Target, a bacterial Hpt domain-containing protein: MNSKETIIVGNLKIIIRPDPDLADEAKWYRGQLEEYARSIRDAAHREDFQIVQEIGHRLKGSAVSFGFDEASEIGRFLEQSAKNNDAVSVKKGSDRLSDYLECVELISE

Starting antibody Fv, with VH and VL each numbered sequentially: VH: QVQLVQSGAEVKKPGASVKVSCKASGYTFTDYYMHWVRQAPGQGLEWMGYIYLYKDEIKYNEKFKGKATMTSDTSASTAYMELSSLRSDDTAVYYCARPIHRGIGEGGYWGQGTTVTVSS VL: DIVMTQSPSTLSASVGDRVTITCKASQSIYTALAWYQQKPGKAPKLLISDADYLQSGVPSRFSGSGSGTEFTLTISSLQPDDFATYFCQQFLTPPATFGQGTKLEIK

Modelled complex:
């Protein structure tokens, strides 16, 4: 449990404690995740699966490095769903990413 | 189809200023970062900064603070970069570039470049 | 600032050769690396994003690998169209710095 903690009941939160040496980078990356989520929502809506696949690939490869392990898993799911042209799964993955980001809170020591 | 069309070449004397334009089409102009990159003759690429209207952000490479001013005209889908107090070492090709996706990223779409020559 | 260092600065090769260009970052950029090709008088063209993701329309003889601080661009069998200058760029955090370039010349 080095970079992720238990979700807090009530106001559901996913606590992420980034590596202290990467705290500023994690904060910057958190802001970029929001931009990627916007792109995925728009692409999912218009069924542009190439865009979803490319961003999913990026999330899969990068998010875990900053402690966003679930975002990396969502990226893998989105990439695979987009490769299969599976619109239902892409929409699910898009919603899951948006929901995750609403719950994430970065805490630096 | 995403397209970035830049203003034409400029020849300036030292001490003057120049304003390069980059007109975007084929996408929602405010939804993406717009980067500026320079390339001095025979040299590599140098990141100058970005403007990102969705979040009202402008970020400069520290090297170009005070030299470059980035602005935009949203109604014309046009980004601008002004260089002030020109010197001969400001001679370069200046590019605008947009990422493929939202978020900061790699330059997927590039303008054709604007050559600025500063000579006495 | 994250410094990107390419090697070699100039590379001479013949058509059909396997060519490798290296890019090193001064700190980890994970996979946030792009490769560009540039021909004289032209804007750069994106070849590879995220260290290994080949862009649409780029020939499959191009490939990228690496993560962290060391990255490679490989051309498996060099073609006449591949003589150009190649740049890497990190896009993890601003400033989004470029490597100094590798000029690939015909031998």
């Amino acid at each position: 449990m080095n970079s992720k903690e238990t979700i807090i009941v009530g106001n559901l939160k996913i606590i992420i404690r980034p590596d202290p040496d990467l705290a500023d980078e994690a904060k910057w990356y958190r802001g970029q995740l929001e931009e990627y989520a916007r792109s995925i929502r728009d692409a999912a809506h218009r069924e542009d699966f190439q865009i979803v696949q490319e961003i999913g690939h990026r999330l899969k490869g990068s998010a875990v490095s900053f402690g966003f392990d679930e975002a990396s898993e969502i990226g893998r799911f989105l990439e695979q769903s987009a490769k299969n042209n599976d619109a239902v799964s892409v929409k699910k993955g898009s919603d899951r990413l948006s929901d995750y980001l609403e719950c994430v809170e970065l805490i630096s020591e | 189809q995403v397209q970035l069309v830049q203003s034409g070449a400029e020849v300036k004397k030292p001490g003057a200023s120049v304003k390069v334009s980059c007109k975007a089409s084929g996408y929602t102009f405010t939804d993406y970062y717009m980067h500026w990159v320079r390339q001095a003759p025979g040299q590599g690429l140098e990141w100058m900064g970005y403007i990102y209207l969705y979040k009202d952000e402008i970020k400069y490479n520290e090297k170009f603070k005070g030299k470059a001013t980035m602005t935009s005209d949203t109604s014309a889908s046009t980004a601008y970069m002004e260089l002030s107090s020109l010197r001969s070492d400001d001679t370069a090709v200046y590019y605008c570039a947009r990422p493929i996706h939202r978020g900061i990223g790699e330059g997927g779409y590039w303008g054709q470049g604007t050559t600025v020559t500063v000579s006495s | 600032d994250i410094v990107m260092t390419q090697s070699p600065s100039t590379l001479s090769a013949s058509v059909g050769d396997r060519v490798t260009i290296t890019c090193k970052a001064s700190q980890s950029i994970y996979t946030a690396l792009a490769w560009y090709q540039q021909k004289p008088g032209k804007a750069p063209k994106l070849l590879i994003s995220d260290a290994d993701y080949l862009q649409s329309g780029v020939p499959s003889r191009f490939s990228g690998s690496g993560s962290g601080t060391e990255f490679t661009l490989t051309i498996s069998s060099l073609q006449p169209d591949d003589f150009a200058t190649y740049f890497c760029q990190q896009f993890l955090t601003p400033p989004a710095t470029f490597g100094q370039g590798t000029k690939l010349e015909i031998k």

All structures and outcomes described here came from prediction, and no affinity was measured.

## Variant 1: VH R102L

The CDR-H3 substitution VH R102L was neutral in the calculation, so the starting design remained the incumbent. Arginine had formed a salt bridge with target D42 but sat near the positive charge of target R38. Leucine removed both interactions and still rested against target R38 and S39, while VH Y54 gained a hydrogen bond to R38. The lost attraction and the relieved repulsion may have roughly cancelled.

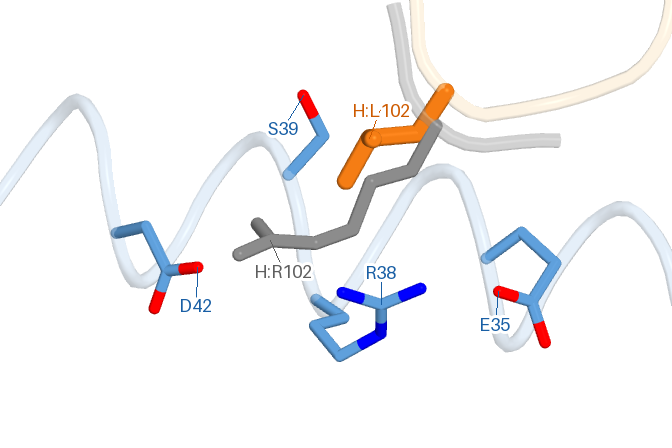
VH R102L beside target E35, R38, S39 and D42, with the old side chain gray, the new one orange and target residues blue. Here and below, any dashes link polar atoms that lie close in one sampled model; only those that persist from model to model count as bonds in the text.

## Variant 2: VH Y33R, VL Y30S, VL F91I

Together, VH Y33R (CDR-H1), VL Y30S (CDR-L1) and VL F91I (CDR-L3) were strongly disfavored. In the incumbent, VH Y33 hydrogen-bonded to target Q32, VL Y30 lay against target S65 and F66, and VL F91 against target R58. The variant could not be placed reliably on the target. Losing so much aromatic surface was a plausible cause, though no single substitution could be blamed.

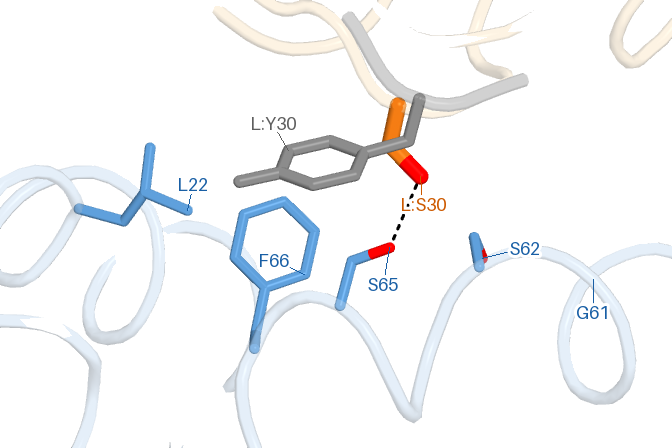
VL Y30S with target L22, G61, S62, S65 and F66.

## Variant 3: VL Q27Y

The calculation favored VL Q27Y in CDR-L1, and this variant became the incumbent. Glutamine had made no consistent contact, whereas tyrosine reached L22 in a target loop. VL L92 also gained contact with target S65. The ring probably helped by covering nonpolar surface at the edge of the interface.

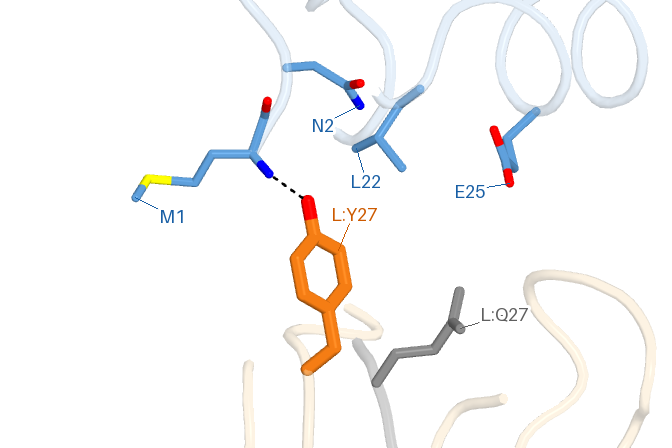
VL Q27Y with target M1, N2, L22 and E25.

## Variant 4: VL T93P

VL T93P in CDR-L3 was strongly disfavored. Threonine had touched target E25, W28 and F66, and with proline the prediction gave no dependable binding orientation. Proline restricts the backbone and lacks an amide hydrogen, so it may have distorted the loop facing these residues.

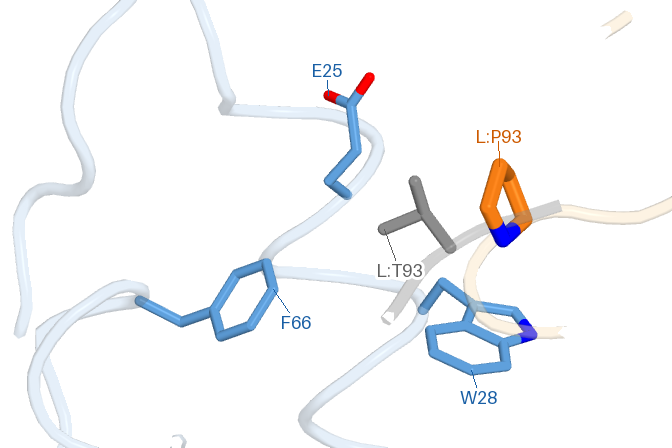
VL T93P with target E25, W28 and F66.

## Variant 5: VH E57R, VL Y27G, VL D50G

Combining VH E57R (CDR-H2), VL Y27G (CDR-L1) and VL D50G (CDR-L2) was heavily disfavored. VH E57 had only grazed target W28, but the glycines removed the ring against target L22 and the aspartate paired with target R58. Those losses, along with looser loops, could have explained the result, although the modelled complex was too uncertain to show new contacts.

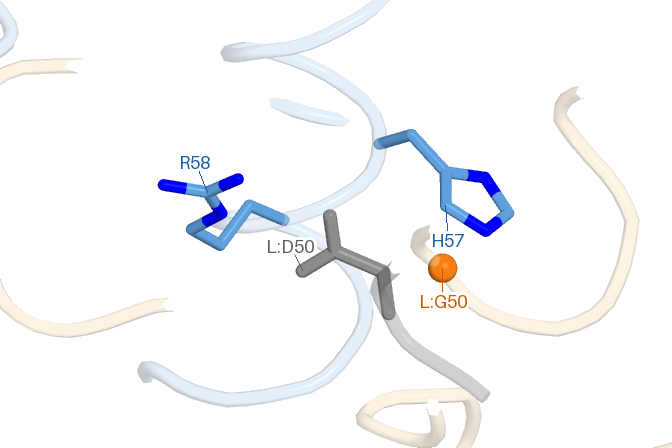
VL D50G with target H57 and R58.

## Variant 6: VL L92I

VL L92I in CDR-L3 was disfavored by the calculation. Leucine had reached target Y29, S65 and F66, of which isoleucine kept only F66. A new salt bridge between VH D31 and target R38 did not make up the difference. The two side chains are equal in size, so branching nearer the backbone probably fitted this patch less well.

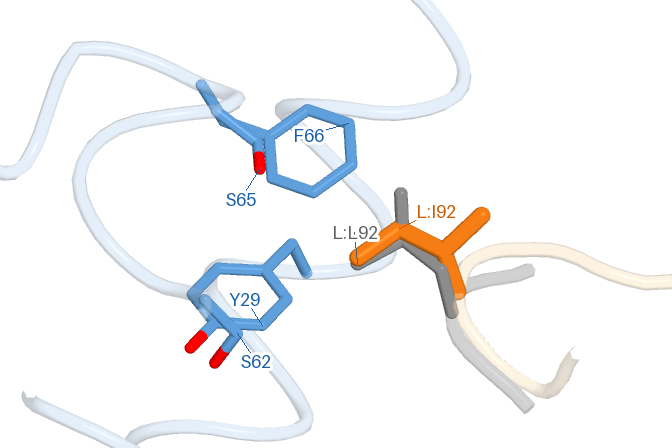
VL L92I with target Y29, S62, S65 and F66.

## Variant 7: VH I104E, VH E106A, VL Y30F

The variant carrying VH I104E and E106A in CDR-H3, with VL Y30F in CDR-L1, was strongly disfavored. VH E104 kept the contacts with target W28 and Q32 and added a backbone hydrogen bond to target R58, but put a charge against the tryptophan. VH A106 gave up the salt bridge to R58. VL F30 met target M1, S65 and F66, where tyrosine had met V64 and S65. The CDR-H3 changes seemed the likelier cost, though neither was tested alone.

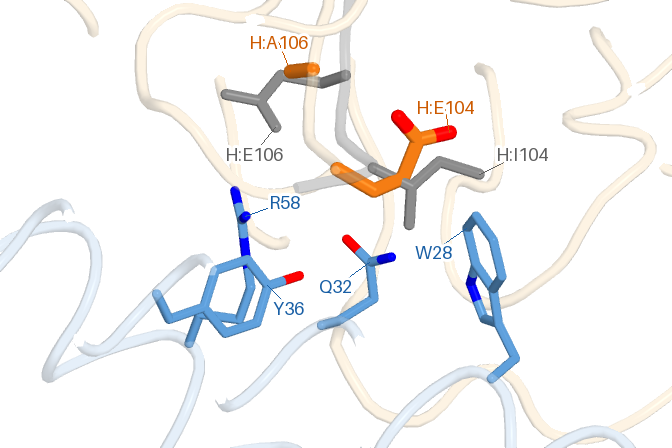
VH I104E and E106A with target W28, Q32, Y36 and R58.

## Variant 8: VH K55S, VL A32W, VL D50W

VH K55S (CDR-H2), VL A32W (CDR-L1) and VL D50W (CDR-L2) made a set that the calculation heavily disfavored. It removed the salt bridges from VH K55 to target E35 and from VL D50 to target R58. It also put a large ring where alanine had just brushed target S62. No trustworthy arrangement of the complex emerged, leaving lost charge pairing and crowding as possible causes.

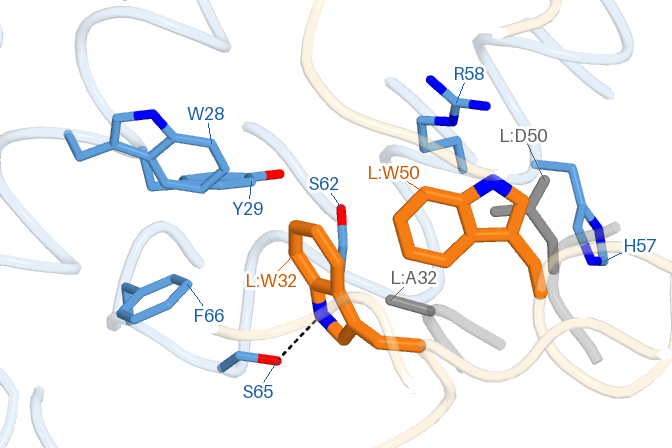
VL D50W and A32W with target W28, Y29, H57, R58, S62, S65 and F66.

## Variant 9: VH E106D, VL Y27Q

Pairing VH E106D in CDR-H3 with the reversion VL Y27Q was strongly disfavored. Aspartate kept the salt bridge to target R58, while glutamine lost the contact with target L22. Hydrogen bonds from VH K55 to target G31 and from VH I104 to target Y36 disappeared, though others formed. The shorter acid may have tugged CDR-H3 out of position, but the contacts did not clearly explain so large a drop.

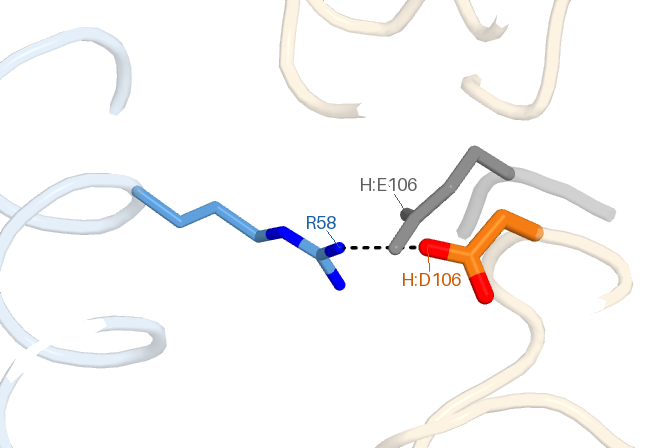
VH E106D with target R58.

## Variant 10: VH R102Y, VL Y30F

VH R102Y in CDR-H3 and VL Y30F in CDR-L1 were favored together, and both joined VL Y27 in the incumbent. VH Y102 lay along the target helix at E35, R38, S39 and D42. It replaced the salt bridge to D42 with a hydrogen bond and removed the positive charge beside R38, which now paired with VH D31. VL F30 traded target V64 for F66 while keeping S65, and VL Y27 lost touch with target L22. Broader packing without repulsion probably helped, but the credit could not be divided.

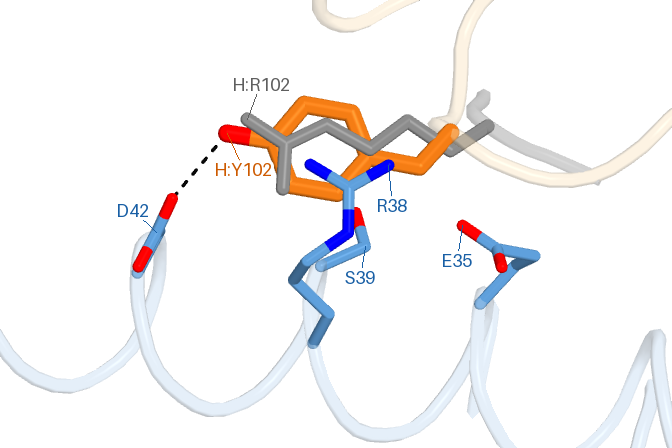
VH R102Y with target E35, R38, S39 and D42.

## Variant 11: VH I104W, VH E106R, VL S49R

With VH I104W and E106R in CDR-H3 and VL S49R in the framework, the design was strongly disfavored. Tryptophan reached only the target residues that isoleucine had, W28 and Q32. Both arginines formed salt bridges with target E54, including the one replacing the scarcely engaged VL S49. However, VH position 106 now set a positive charge beside its former partner, target R58, which may have outweighed the new pairings.

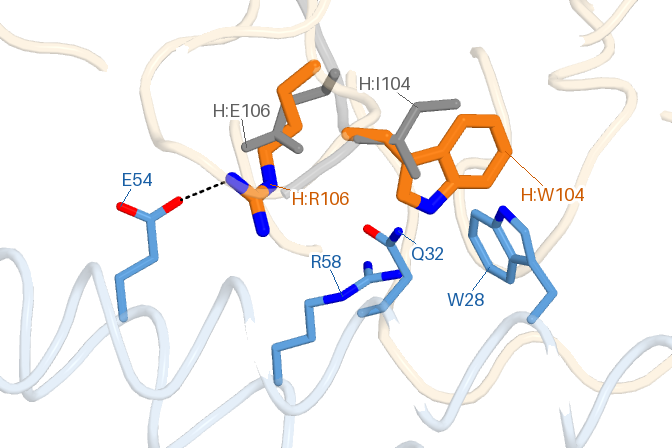
VH I104W and E106R with target W28, Q32, E54 and R58.

## Variant 12: VH Y54D

VH Y54D in CDR-H2 was disfavored. Tyrosine had leaned on target R38. Aspartate lost that contact and, instead of pairing with the arginine, ended up near the negative charge of target E35. Lost packing and repulsion probably both contributed.

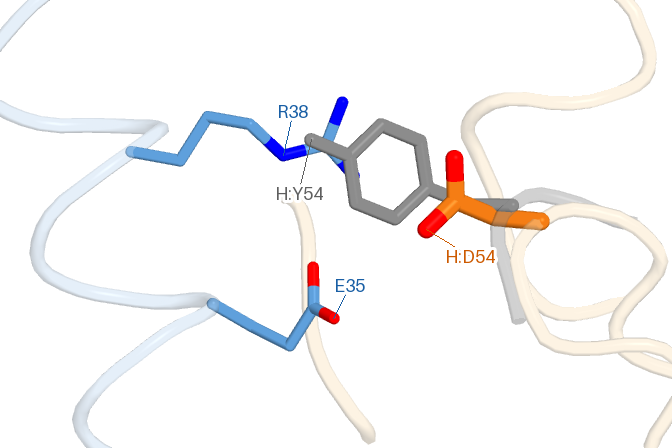
VH Y54D with target E35 and R38.

## Variant 13: VH Y102Q

The CDR-H3 substitution VH Y102Q was disfavored by the calculation. Glutamine stayed against target R38 and S39 and hydrogen-bonded to the S39 backbone, but lost tyrosine's contacts with target E35 and D42. This suggested that the ring's reach along the helix mattered more than polarity alone.

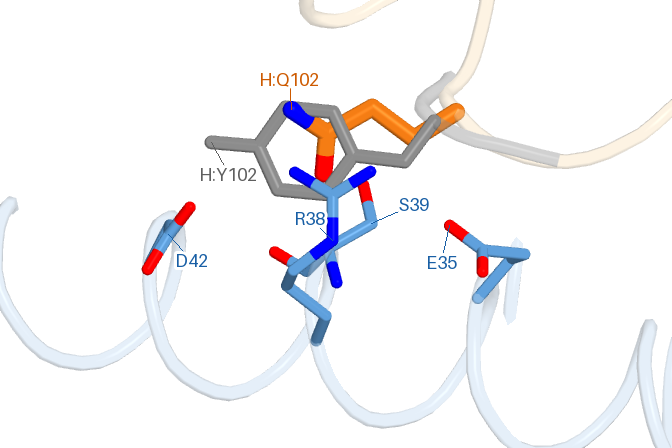
VH Y102Q with target E35, R38, S39 and D42.

## Variant 14: VH I104G, VL L92F

VH I104G (CDR-H3) combined with VL L92F (CDR-L3) was heavily disfavored. Glycine left no side chain to cover target W28 and Q32, making only a backbone hydrogen bond to target Y36. VL F92 kept target F66 and added L22 and E25, but lost the backbone hydrogen bond to W28. The Fv shifted, and VH Y33 and Y52 lost their hydrogen bonds to target Q32 and E35, respectively. VH I104 may therefore have served as an anchor.

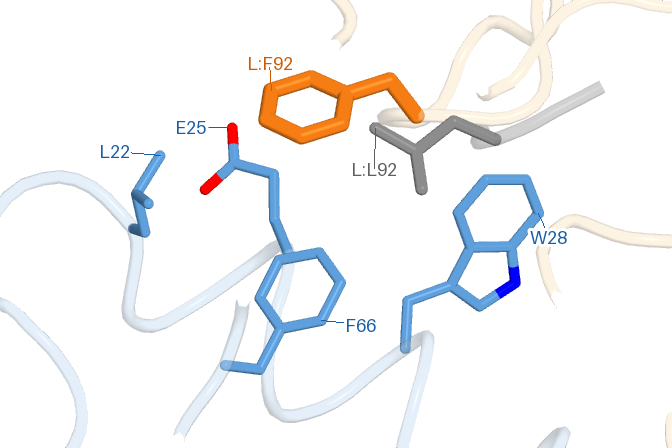
VL L92F with target L22, E25, W28 and F66.

## Variant 15: VH Y52E, VL T93Y

The pair VH Y52E (CDR-H2) and VL T93Y (CDR-L3) was strongly disfavored. VH Y52 had hydrogen-bonded to target E35 and R38, whereas glutamate offered only a like charge beside E35. VL Y93 exchanged a marginal contact with target W28 for packing against E25, and neighboring VL L92 lost target F66. As at VH position 54, an acid near target E35 was a likely liability.

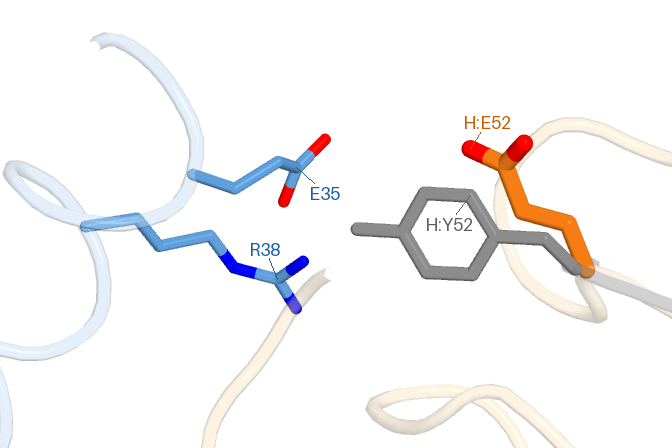
VH Y52E with target E35 and R38.

## Variant 16: VL Y27Q, VL A32F, VL L92F

VL Y27Q and A32F in CDR-L1, together with VL L92F in CDR-L3, were favored, and all were carried into the incumbent. VL position 27 made no lasting contact before or after, so the reversion probably cost little. Where alanine had been idle, VL F32 nestled among target W28, Y29, R58, S62 and F66. VL F92 kept target F66 and packed against E25 and W28, without leucine's backbone hydrogen bond. VH H101 moved from target I51 and E54 to Y36 and R58. Filling the aromatic patch was the likeliest benefit, although no substitution was isolated.

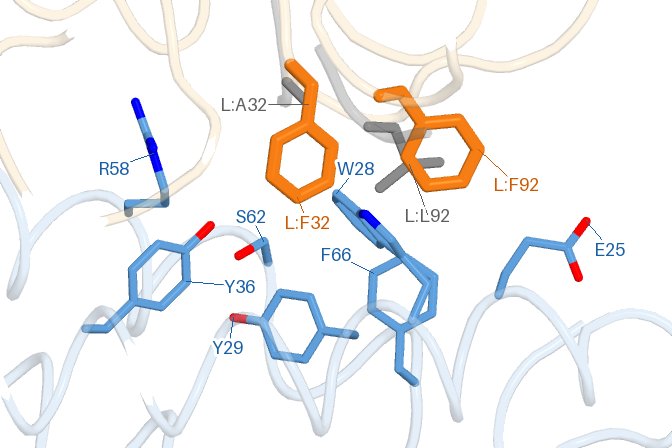
VL A32F and L92F with target E25, W28, Y29, Y36, R58, S62 and F66.

## Variant 17: VH Y102D

VH Y102D in CDR-H3 was strongly disfavored, and the incumbent stood. Aspartate gained a salt bridge with target R38, but lost the packing against target E35 and D42 and replaced the hydrogen bond to D42 with a like-charge approach. With opposite charges a helical turn apart on the target, either charge at VH position 102 appeared to attract one neighbor and repel the other.

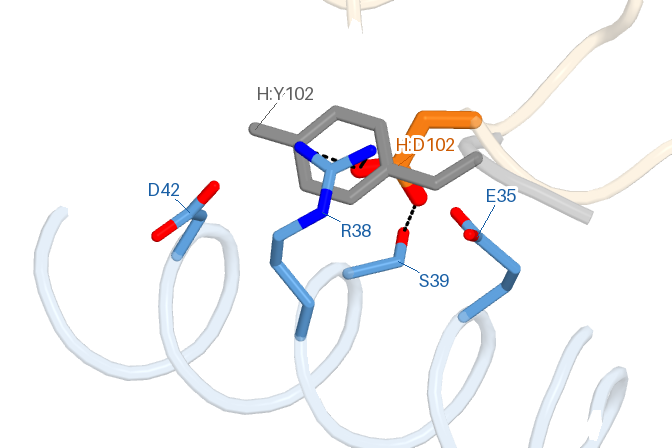
VH Y102D with target E35, R38, S39 and D42.

## Final design

Variant 16 was the best overall, and the calculation strongly favored it over the start. It carried VH R102Y and VL Y30F, A32F and L92F, with VL position 27 back at glutamine. Its interface was predicted with confidence.

Final sequence: VH: QVQLVQSGAEVKKPGASVKVSCKASGYTFTDYYMHWVRQAPGQGLEWMGYIYLYKDEIKYNEKFKGKATMTSDTSASTAYMELSSLRSDDTAVYYCARPIHYGIGEGGYWGQGTTVTVSS VL: DIVMTQSPSTLSASVGDRVTITCKASQSIFTFLAWYQQKPGKAPKLLISDADYLQSGVPSRFSGSGSGTEFTLTISSLQPDDFATYFCQQFFTPPATFGQGTKLEIK

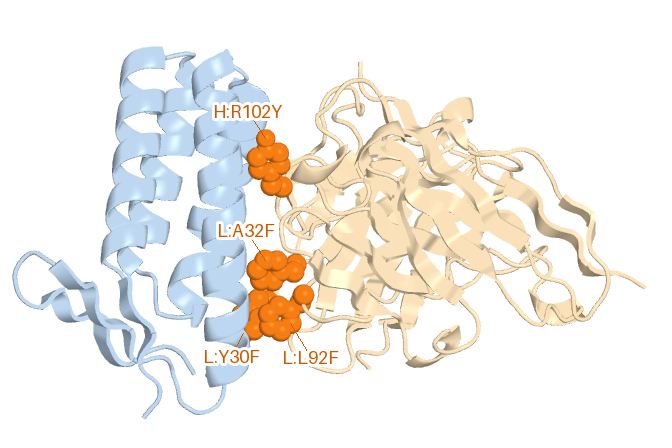
The final complex, with the target pale blue, the binder pale orange and side chains that differ from the start as orange spheres.

## What the predictions favored

Around target W28, Y29 and F66, the predictions favored broad nonpolar cover. Phenylalanines at VL 30, 32 and 92 supplied it, although each was tested only in combination, and VH I104 covered target W28 and Q32. Along the target helix from E35 to D42, they favored tyrosine at VH 102 and 54, supported by VH Y52 and by salt bridges from VH K55 to target E35 and VH D31 to target R38. Every incumbent also held target R58 with the acids VH E106 and VL D50 and the ring of VL F91.

The substitutions to avoid, by these predictions, were aspartate at VH 54 or 102, glutamine at VH 102, isoleucine at VL 92 and proline at VL 93. Every combination that replaced VH Y52, VH I104, VH E106 or VL D50 was also strongly disfavored. A new salt bridge did not rescue a side chain that also met a like charge, and uncharged rings that could pack and hydrogen-bond appeared better suited to the target's mixed-charge helix.